Engineer: The target is RNA polymerase factor sigma C from Halobacillus, possibly just one domain of it.

Its sequence is: MKEKAEEDIKDLTNEGKQSFLNELMESHSKKVYLLAYSYVKDQGTAEDIAQDVFIKCFRYMDRFRGEAAISSWLYRITVNRSKDVLRRNKLAKLKYPLNYFDKEHQSESTEQTYIKQNQRERVLQAVMTLPIKYREVLVLFYFYDQKIEDISMTLEEKENTIKTRLARGREKLKTHPMIQERMI

The starting design, an 89-residue minibinder, is: MSRRELRERFRRRYRYIGLFIWRFVLFQLDPELYEEFPSIGGGDEEIYERLKERYPEEEVEREYERLRRVLDKLLRDLEEDVEERRRRR

This is the structural model for those sequences.
């Protein structure tokens, strides 16, 4: 059913598009939210982004050409919206300095507790502290099981750039304080 | 398997993982229930018990194991990436 619906999206009536959107939300809303959260690190903001993503999905559904999996298209919308929100938040911080960014910075200062956590928890936390350009490729590659080609389409970056960022991201993880204690 | 035995298995298996991983599992399974756990406090056992009230234990364990395997793959690749580069050179 999902495979057939993806192939026939452009032939659907408006009612058919709403039904397909509902099914897509049921299967992907958690993934979309979590991907947005990996960018904004704020629950409420990630929820807003997820809503915007599915609104855009419905609005532009007939432009989906079937050349890529529907999930890759959803993730591209999610990434683009997340980056727009981050850009907007940067401007808002300049105009109205908020403690939200200080709060995120304080959250990163909980390093004392990470010392007592297992290696899996440490690497997960380390990924979330990386600069966005490395964090996003690691998230898409490992947590979303995307291949280099899929990530290239999702991020609208060249495959060679994705490969380089993955390699550098892994290198940064290996030398990360949370990881370095265990690599010995 | 009894609930007591599963609780003991949970405590042994998940005590070292911490709330961070279980909050990801919680959100993946039940975003609405996640909203009821706004603080990091409350412990892994409470999150697991609340998930079991709504989901089969097998489903909860499956989502945890999926995340565990992802993290293990990443950790393995950190080590093997160095080894692979040496072979290709």

How does it sit?

Analyst: The structures and outcomes here are all computed from models of the interface, not measured. The binder's helix 5 lays Leu67, Val70, Leu71, Leu74, Leu75 and Leu78 across a target surface that includes Arg120, Val123, Leu124, Tyr142, Phe143 and Leu173. Binder Asp72 forms a salt bridge with target Arg120, and binder Asp77 hydrogen-bonds to target Tyr142. Helix 2 reaches the target's Lys30, Leu34, Arg120, Glu121 and Gln125.

Engineer: Does I21W+L67Y leave binding unchanged?

Analyst: No, predicted binding goes down. Originally, Ile21 in helix 2 rests against target Arg120 and Glu121, and Leu67 in helix 5 against target Phe143. Larger aromatic rings may crowd these sites, but the mutant cannot be placed reliably, so that is a guess. We keep the starting design.

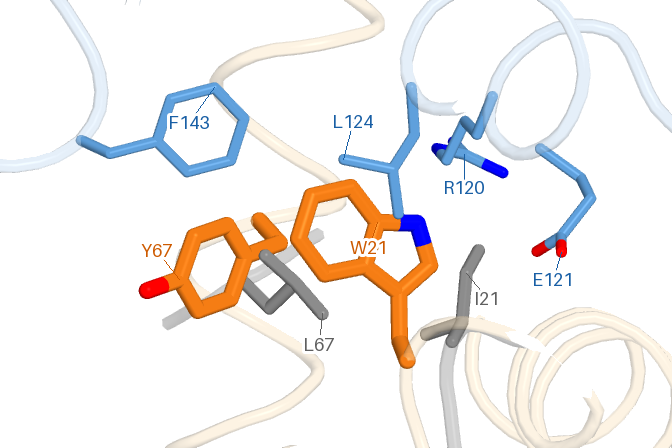
I21W+L67Y is overlaid on the earlier pose near target Arg120, Glu121, Leu124 and Phe143, with old side chains gray, new ones orange and target residues blue. The close-ups each come from a single predicted structure, whose polar contacts are dashed; some don't hold up in repeat predictions, and the text doesn't count them.

Engineer: Does F27M+E35R leave binding intact?

Analyst: Yes, and the prediction improves. Phe27 in helix 2 has no lasting contact, whereas in a shifted pose Met27 lies against target Tyr33 and Leu34. Its flexible chain may fit that hydrophobic patch more easily. Position 35 in helix 3 stays unengaged, though its charge reversal could also matter. This becomes the working design.

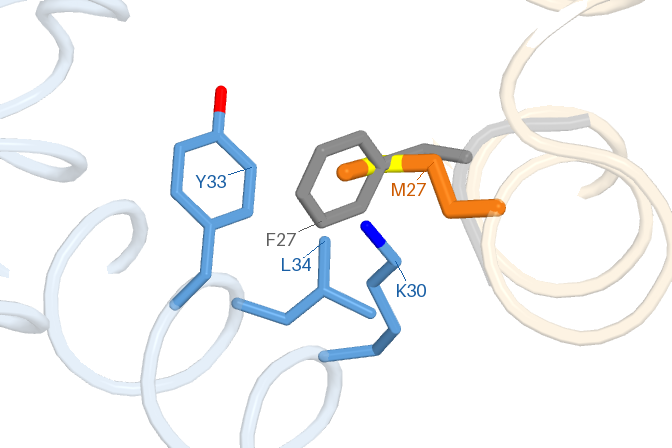
F27M is shown with target Lys30, Tyr33 and Leu34.

Engineer: Can you tell me whether R4T+R12M damages the interface?

Analyst: No, binding likely holds. Both positions are in helix 1, and neither engages the target before or after. The pose shifts, with binder Leu75 gaining contact with target Arg120 as binder Ile21 loses it. Neither mutation is kept.

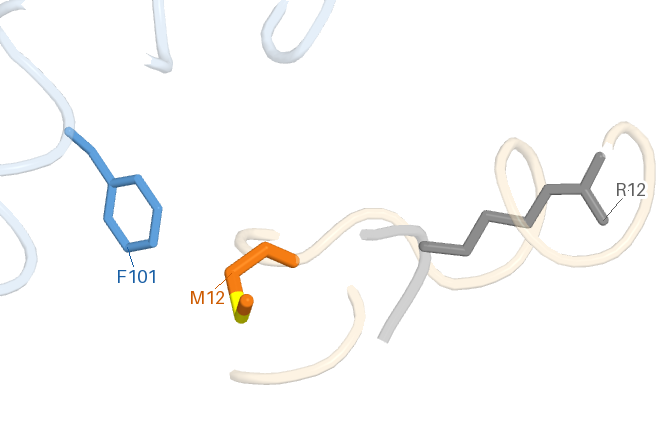
R12M is shown near target Phe101, with the old binder overlaid on the mutant's pose.

Engineer: How does F20A+Q28S look for binding?

Analyst: Promising: modelled binding improves. In helix 2, Phe20 has been lying on target Leu124 and Met128. Ala20 instead touches target Gln125 and makes a backbone hydrogen bond to target Glu121. Ser28 grazes target Lys30 and Leu34, where Gln28 has no lasting contact. Smaller side chains may let the helix reseat, and binder Arg35 now reaches target Glu47. Both mutations carry forward.

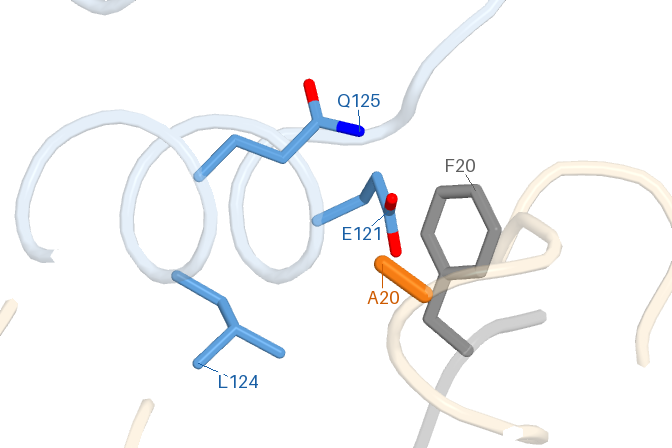
F20A is shown with target Glu121, Leu124 and Gln125, the old binder overlaid on the mutant's pose.

Engineer: Is L74I an upgrade over the working design?

Analyst: Yes, a predicted upgrade, and this time attributable to a single mutation. In helix 5, Ile74 keeps leucine's contacts with target Val123 and Tyr142 but trades target Leu173 for Phe143. Binder Leu71 and Leu75 lose some packing, so the gain presumably reflects how well isoleucine's branched shape fits beside the aromatic rings. It stays.

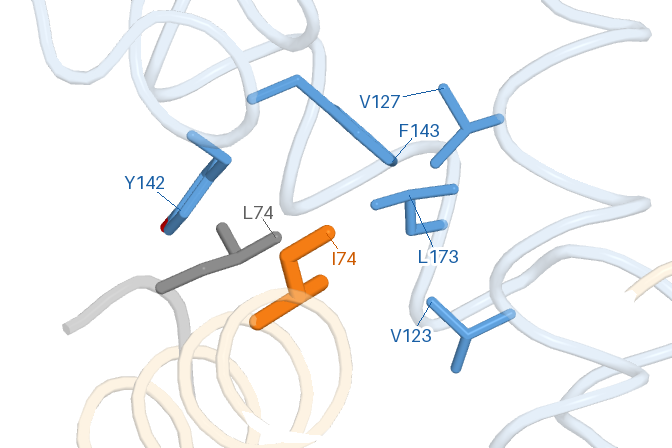
L74I is shown with target Val123, Val127, Tyr142, Phe143 and Leu173.

Engineer: With R23Q+P38R+L75I, would the complex be more or less stable?

Analyst: More stable, by prediction. In helix 5, Ile75 adds target Arg120 to leucine's contacts with Gln119 and Val123, plausibly using the arginine's nonpolar stem. Gln23 in helix 2 drops a faint contact with target Tyr100, while Arg38 in helix 3 brushes target Gln43 and Leu98, unlike the proline. Binder Tyr16 and Ile17 also gain backbone hydrogen bonds to target Asn118. The credit cannot be divided, and all three are kept.

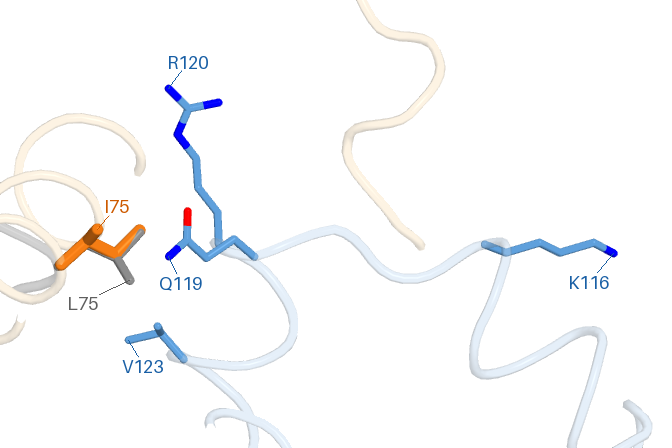
L75I is shown with target Lys116, Gln119, Arg120 and Val123.

Engineer: Does G18N+I21W+F24N leave binding unchanged?

Analyst: No, computed binding falls sharply, and the binder sits differently. In helix 2, Phe24 packs against target Leu124 and Phe143, but Asn24 holds nothing. Trp21 leaves target Arg120 and Glu121 for Lys30, Leu34 and Phe143. Loop residue 18 moves from the edge of target Asn118 and Glu121 to Gln43. Replacing a ring with a small polar group on a hydrophobic patch is a plausible cause, as is tryptophan's bulk. The working design stands.

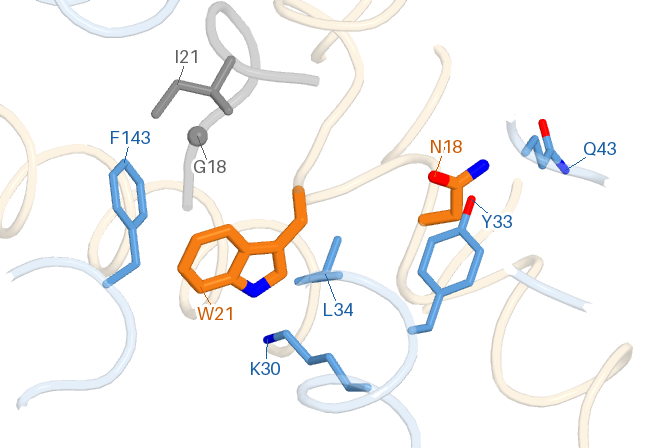
I21W and G18N are shown with target Lys30, Tyr33, Leu34, Gln43 and Phe143, the old binder overlaid on the mutant's pose.

Engineer: Does S28L+R38N+V70L+D77E leave binding intact?

Analyst: No, it severely impairs predicted binding. In the working design, Val70 rests on target Tyr142 and Phe143, and Asp77 hydrogen-bonds to that tyrosine and pairs with target Arg170. Ser28 and Arg38 make only light contacts. Longer side chains at 70 and 77 might spoil a close fit, but no dependable pose emerges to show it. All four are dropped.

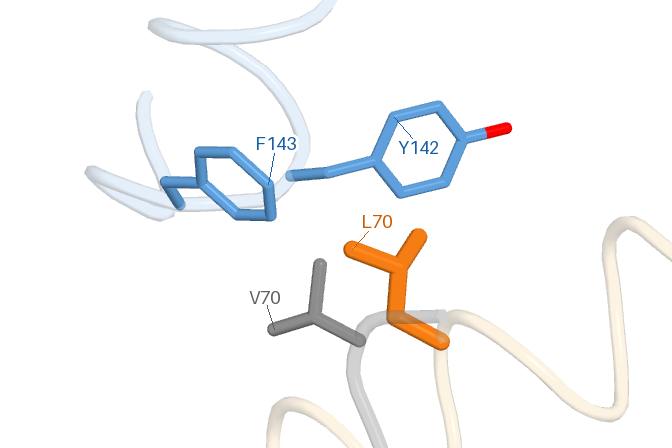
V70L is shown with target Tyr142 and Phe143.

Engineer: Would Y16H+F24Y+V70I+K73R damage the interface?

Analyst: No, it likely benefits binding. Tyr24 keeps the ring's contacts with target Leu124 and Phe143 and adds Leu34 and Tyr100. In helix 5, Arg73 retains lysine's contact with target Tyr142, reaches Phe141 and forms a salt bridge with Asp145. Ile70 covers the same target rings as valine. In the loop, His16 swaps a backbone hydrogen bond to target Asn118 for contact with Tyr114. Wider aromatic packing and the new charge pair may both help. All four join the working design.

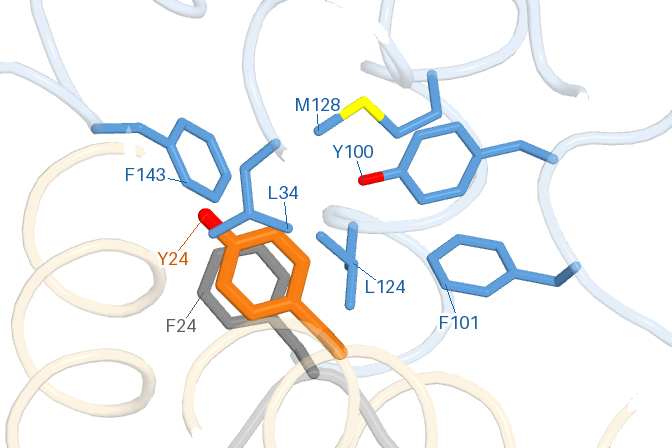
F24Y is shown with target Leu34, Tyr100, Phe101, Leu124, Met128 and Phe143.

Engineer: How does R15K+I21V+M27F look?

Analyst: Poor; modelled binding deteriorates. Val21 keeps target Glu121 but loses Arg120. Phe27 retains methionine's contacts with target Leu34 and Tyr37, while exchanging Tyr100 for Tyr33 and Gln43. Binder Arg38 loses its hydrogen bond to target Tyr37, perhaps because the rigid ring gets in the way. Loop position 15 remains unengaged. None is kept.

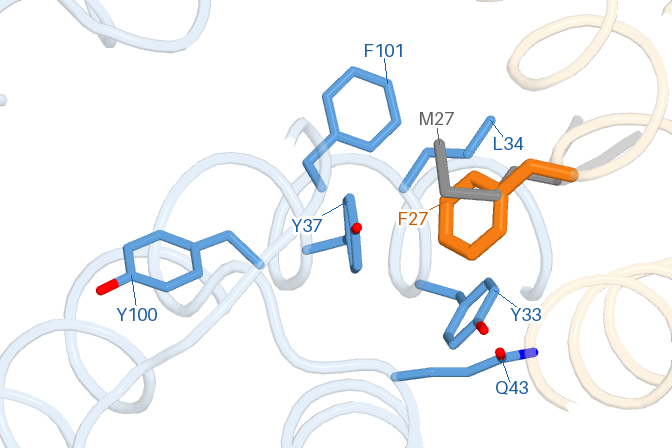
M27F is shown with target Tyr33, Leu34, Tyr37, Gln43, Tyr100 and Phe101.

Engineer: Is G18S+S28T+R85K an upgrade?

Analyst: No, it is a predicted downgrade. In helix 5, Lys85 loses arginine's salt bridge with target Glu171 yet stays near the like-charged target Lys174, possibly leaving repulsion uncompensated. Ser18 and Thr28 firm up light contacts with target Glu121 and Leu34 respectively, but binder Tyr24 loses that leucine. The working design is unchanged.

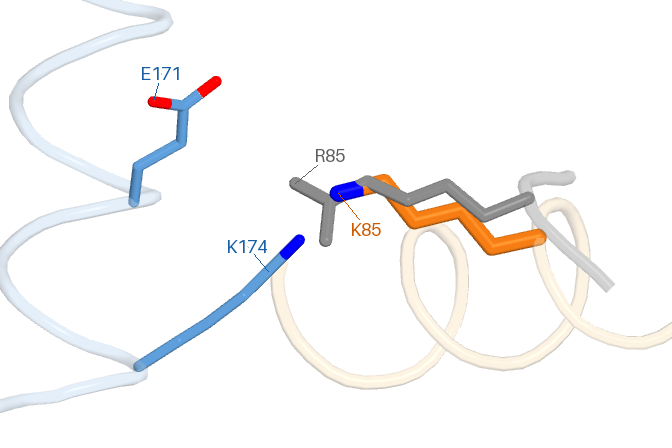
R85K is shown with target Glu171 and Lys174.

Engineer: Would H16L+L29W+D81E make the complex more or less stable?

Analyst: Much less stable in the model. The pose shifts, and Glu81 in helix 5 lacks aspartate's salt bridge with target Lys174 despite having the same charge. Leu16 loses target Tyr114, and Trp29 in helix 2 leans on target Lys30 in place of a backbone hydrogen bond. Binder Gln23 also lets go of target Phe101 and Asp102. The losses may add up, and the mutant is set aside.

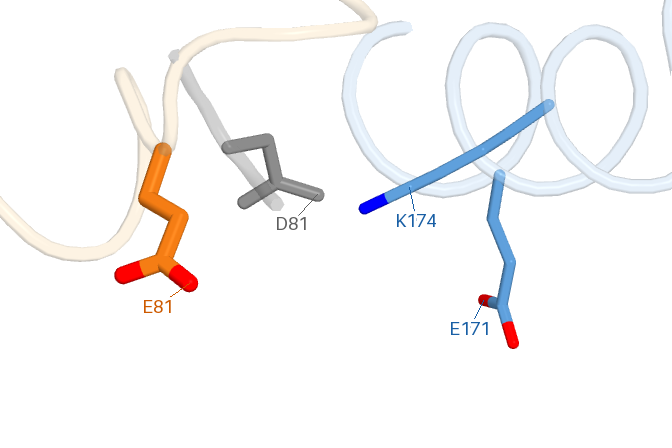
D81E is shown with target Glu171 and Lys174.

Engineer: Does L71D+R86M leave binding unchanged?

Analyst: No, predicted binding drops steeply, with no reliable pose. Both are in helix 5, where Leu71 nestles against target Arg120 and Leu124 and Arg86 is unengaged. Burying a charge in place of leucine is the likelier problem, even with an arginine nearby. Neither is kept.

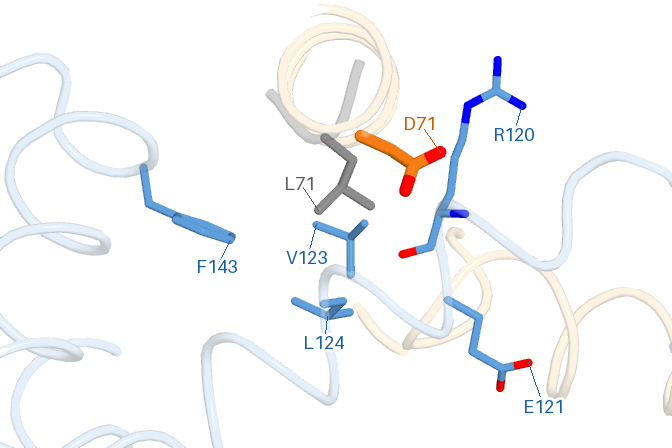
L71D is overlaid on the earlier pose with target Arg120, Glu121, Val123, Leu124 and Phe143.

Engineer: Does Q23V+M27P+L29A leave binding intact?

Analyst: No, computed binding is badly impaired and the pose changes. Val23 loses glutamine's contacts with target Phe101 and Asp102, including a hydrogen bond. Pro27 abandons target Leu34, Tyr37 and Tyr100 and only skims Gln125. Ala29's backbone bonds to target Tyr37 instead of Lys30. Proline lacks the backbone NH a helix needs, so it may distort helix 2. The working design stands.

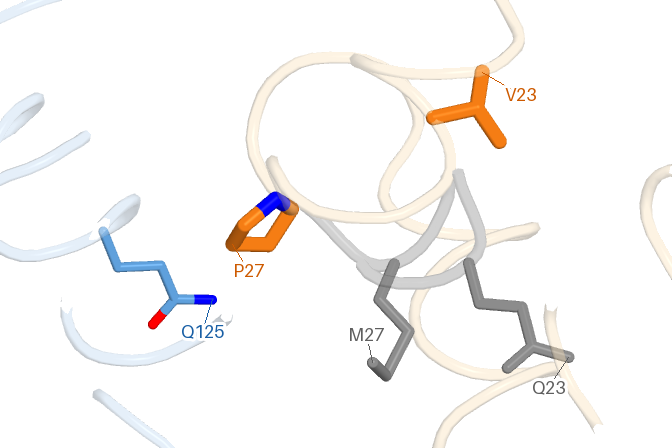
M27P and Q23V are shown near target Gln125, with the old binder overlaid on the mutant's pose.

Engineer: Can you tell me whether I21S+L29M+R68L damages the interface?

Analyst: No, binding likely benefits. Ser21 replaces isoleucine's packing with side-chain and backbone hydrogen bonds to target Glu121. Since valine appears in a weaker mutant, the hydroxyl may matter more than smaller size. In helix 5, Leu68 still contacts target Arg120, without arginine's charge repulsion. Met29 keeps the backbone bond to target Lys30, and binder His16 and Gly18 gain backbone bonds to target Arg120 and Glu121 respectively. All three carry forward.

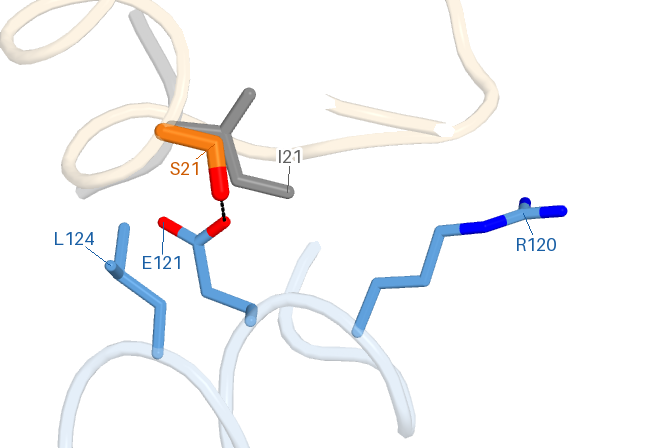
I21S is shown with target Arg120, Glu121 and Leu124.

Engineer: Which design comes out best overall?

Analyst: That one, with a confidently modelled interface and far better predicted binding than the start.

Its sequence is: MSRRELRERFRRRYRHIGLASWQYVLMSMDPELYREFRSIGGGDEEIYERLKERYPEEEVEREYERLLRILDRIIRDLEEDVEERRRRR

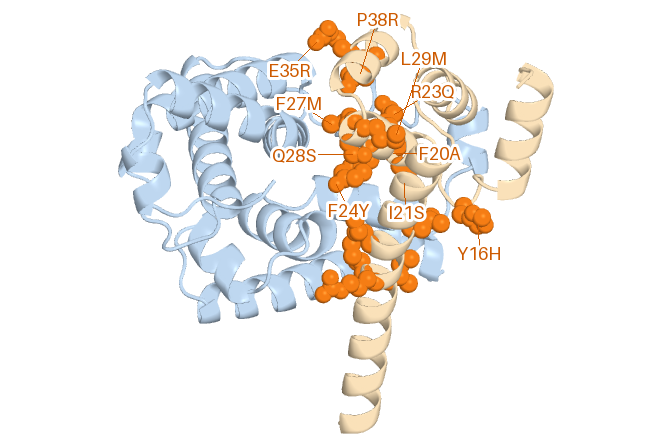
The final complex shows the target in pale blue and the binder in pale orange, with side chains that differ from the start as orange spheres.

Engineer: What does this target want from a binder?

Analyst: The predictions favor a hydrophobic helix 5 face, with isoleucines at binder positions 70, 74 and 75 and leucines at 68, 71 and 78, covering target Arg120, Val123, Leu124, Tyr142, Phe143 and Leu173. Around it, binder Asp72, Arg73 and Asp81 pair with target Arg120, Asp145 and Lys174 respectively, and binder Asp77 bonds to target Tyr142.

In helix 2, they favor small Ala20 and hydrogen-bonding Ser21 beside target Glu121, an aromatic ring at 24 against target Leu34 and Phe143, and flexible Met27 among target Tyr33, Leu34, Tyr37 and Phe101.

They argue against tryptophan at binder position 21, a small polar residue at 24, proline at 27, a charge at 71, and lengthening the aspartates at 77 and 81. Only L74I is assessed alone, so the other preferences are inferred from combined mutations.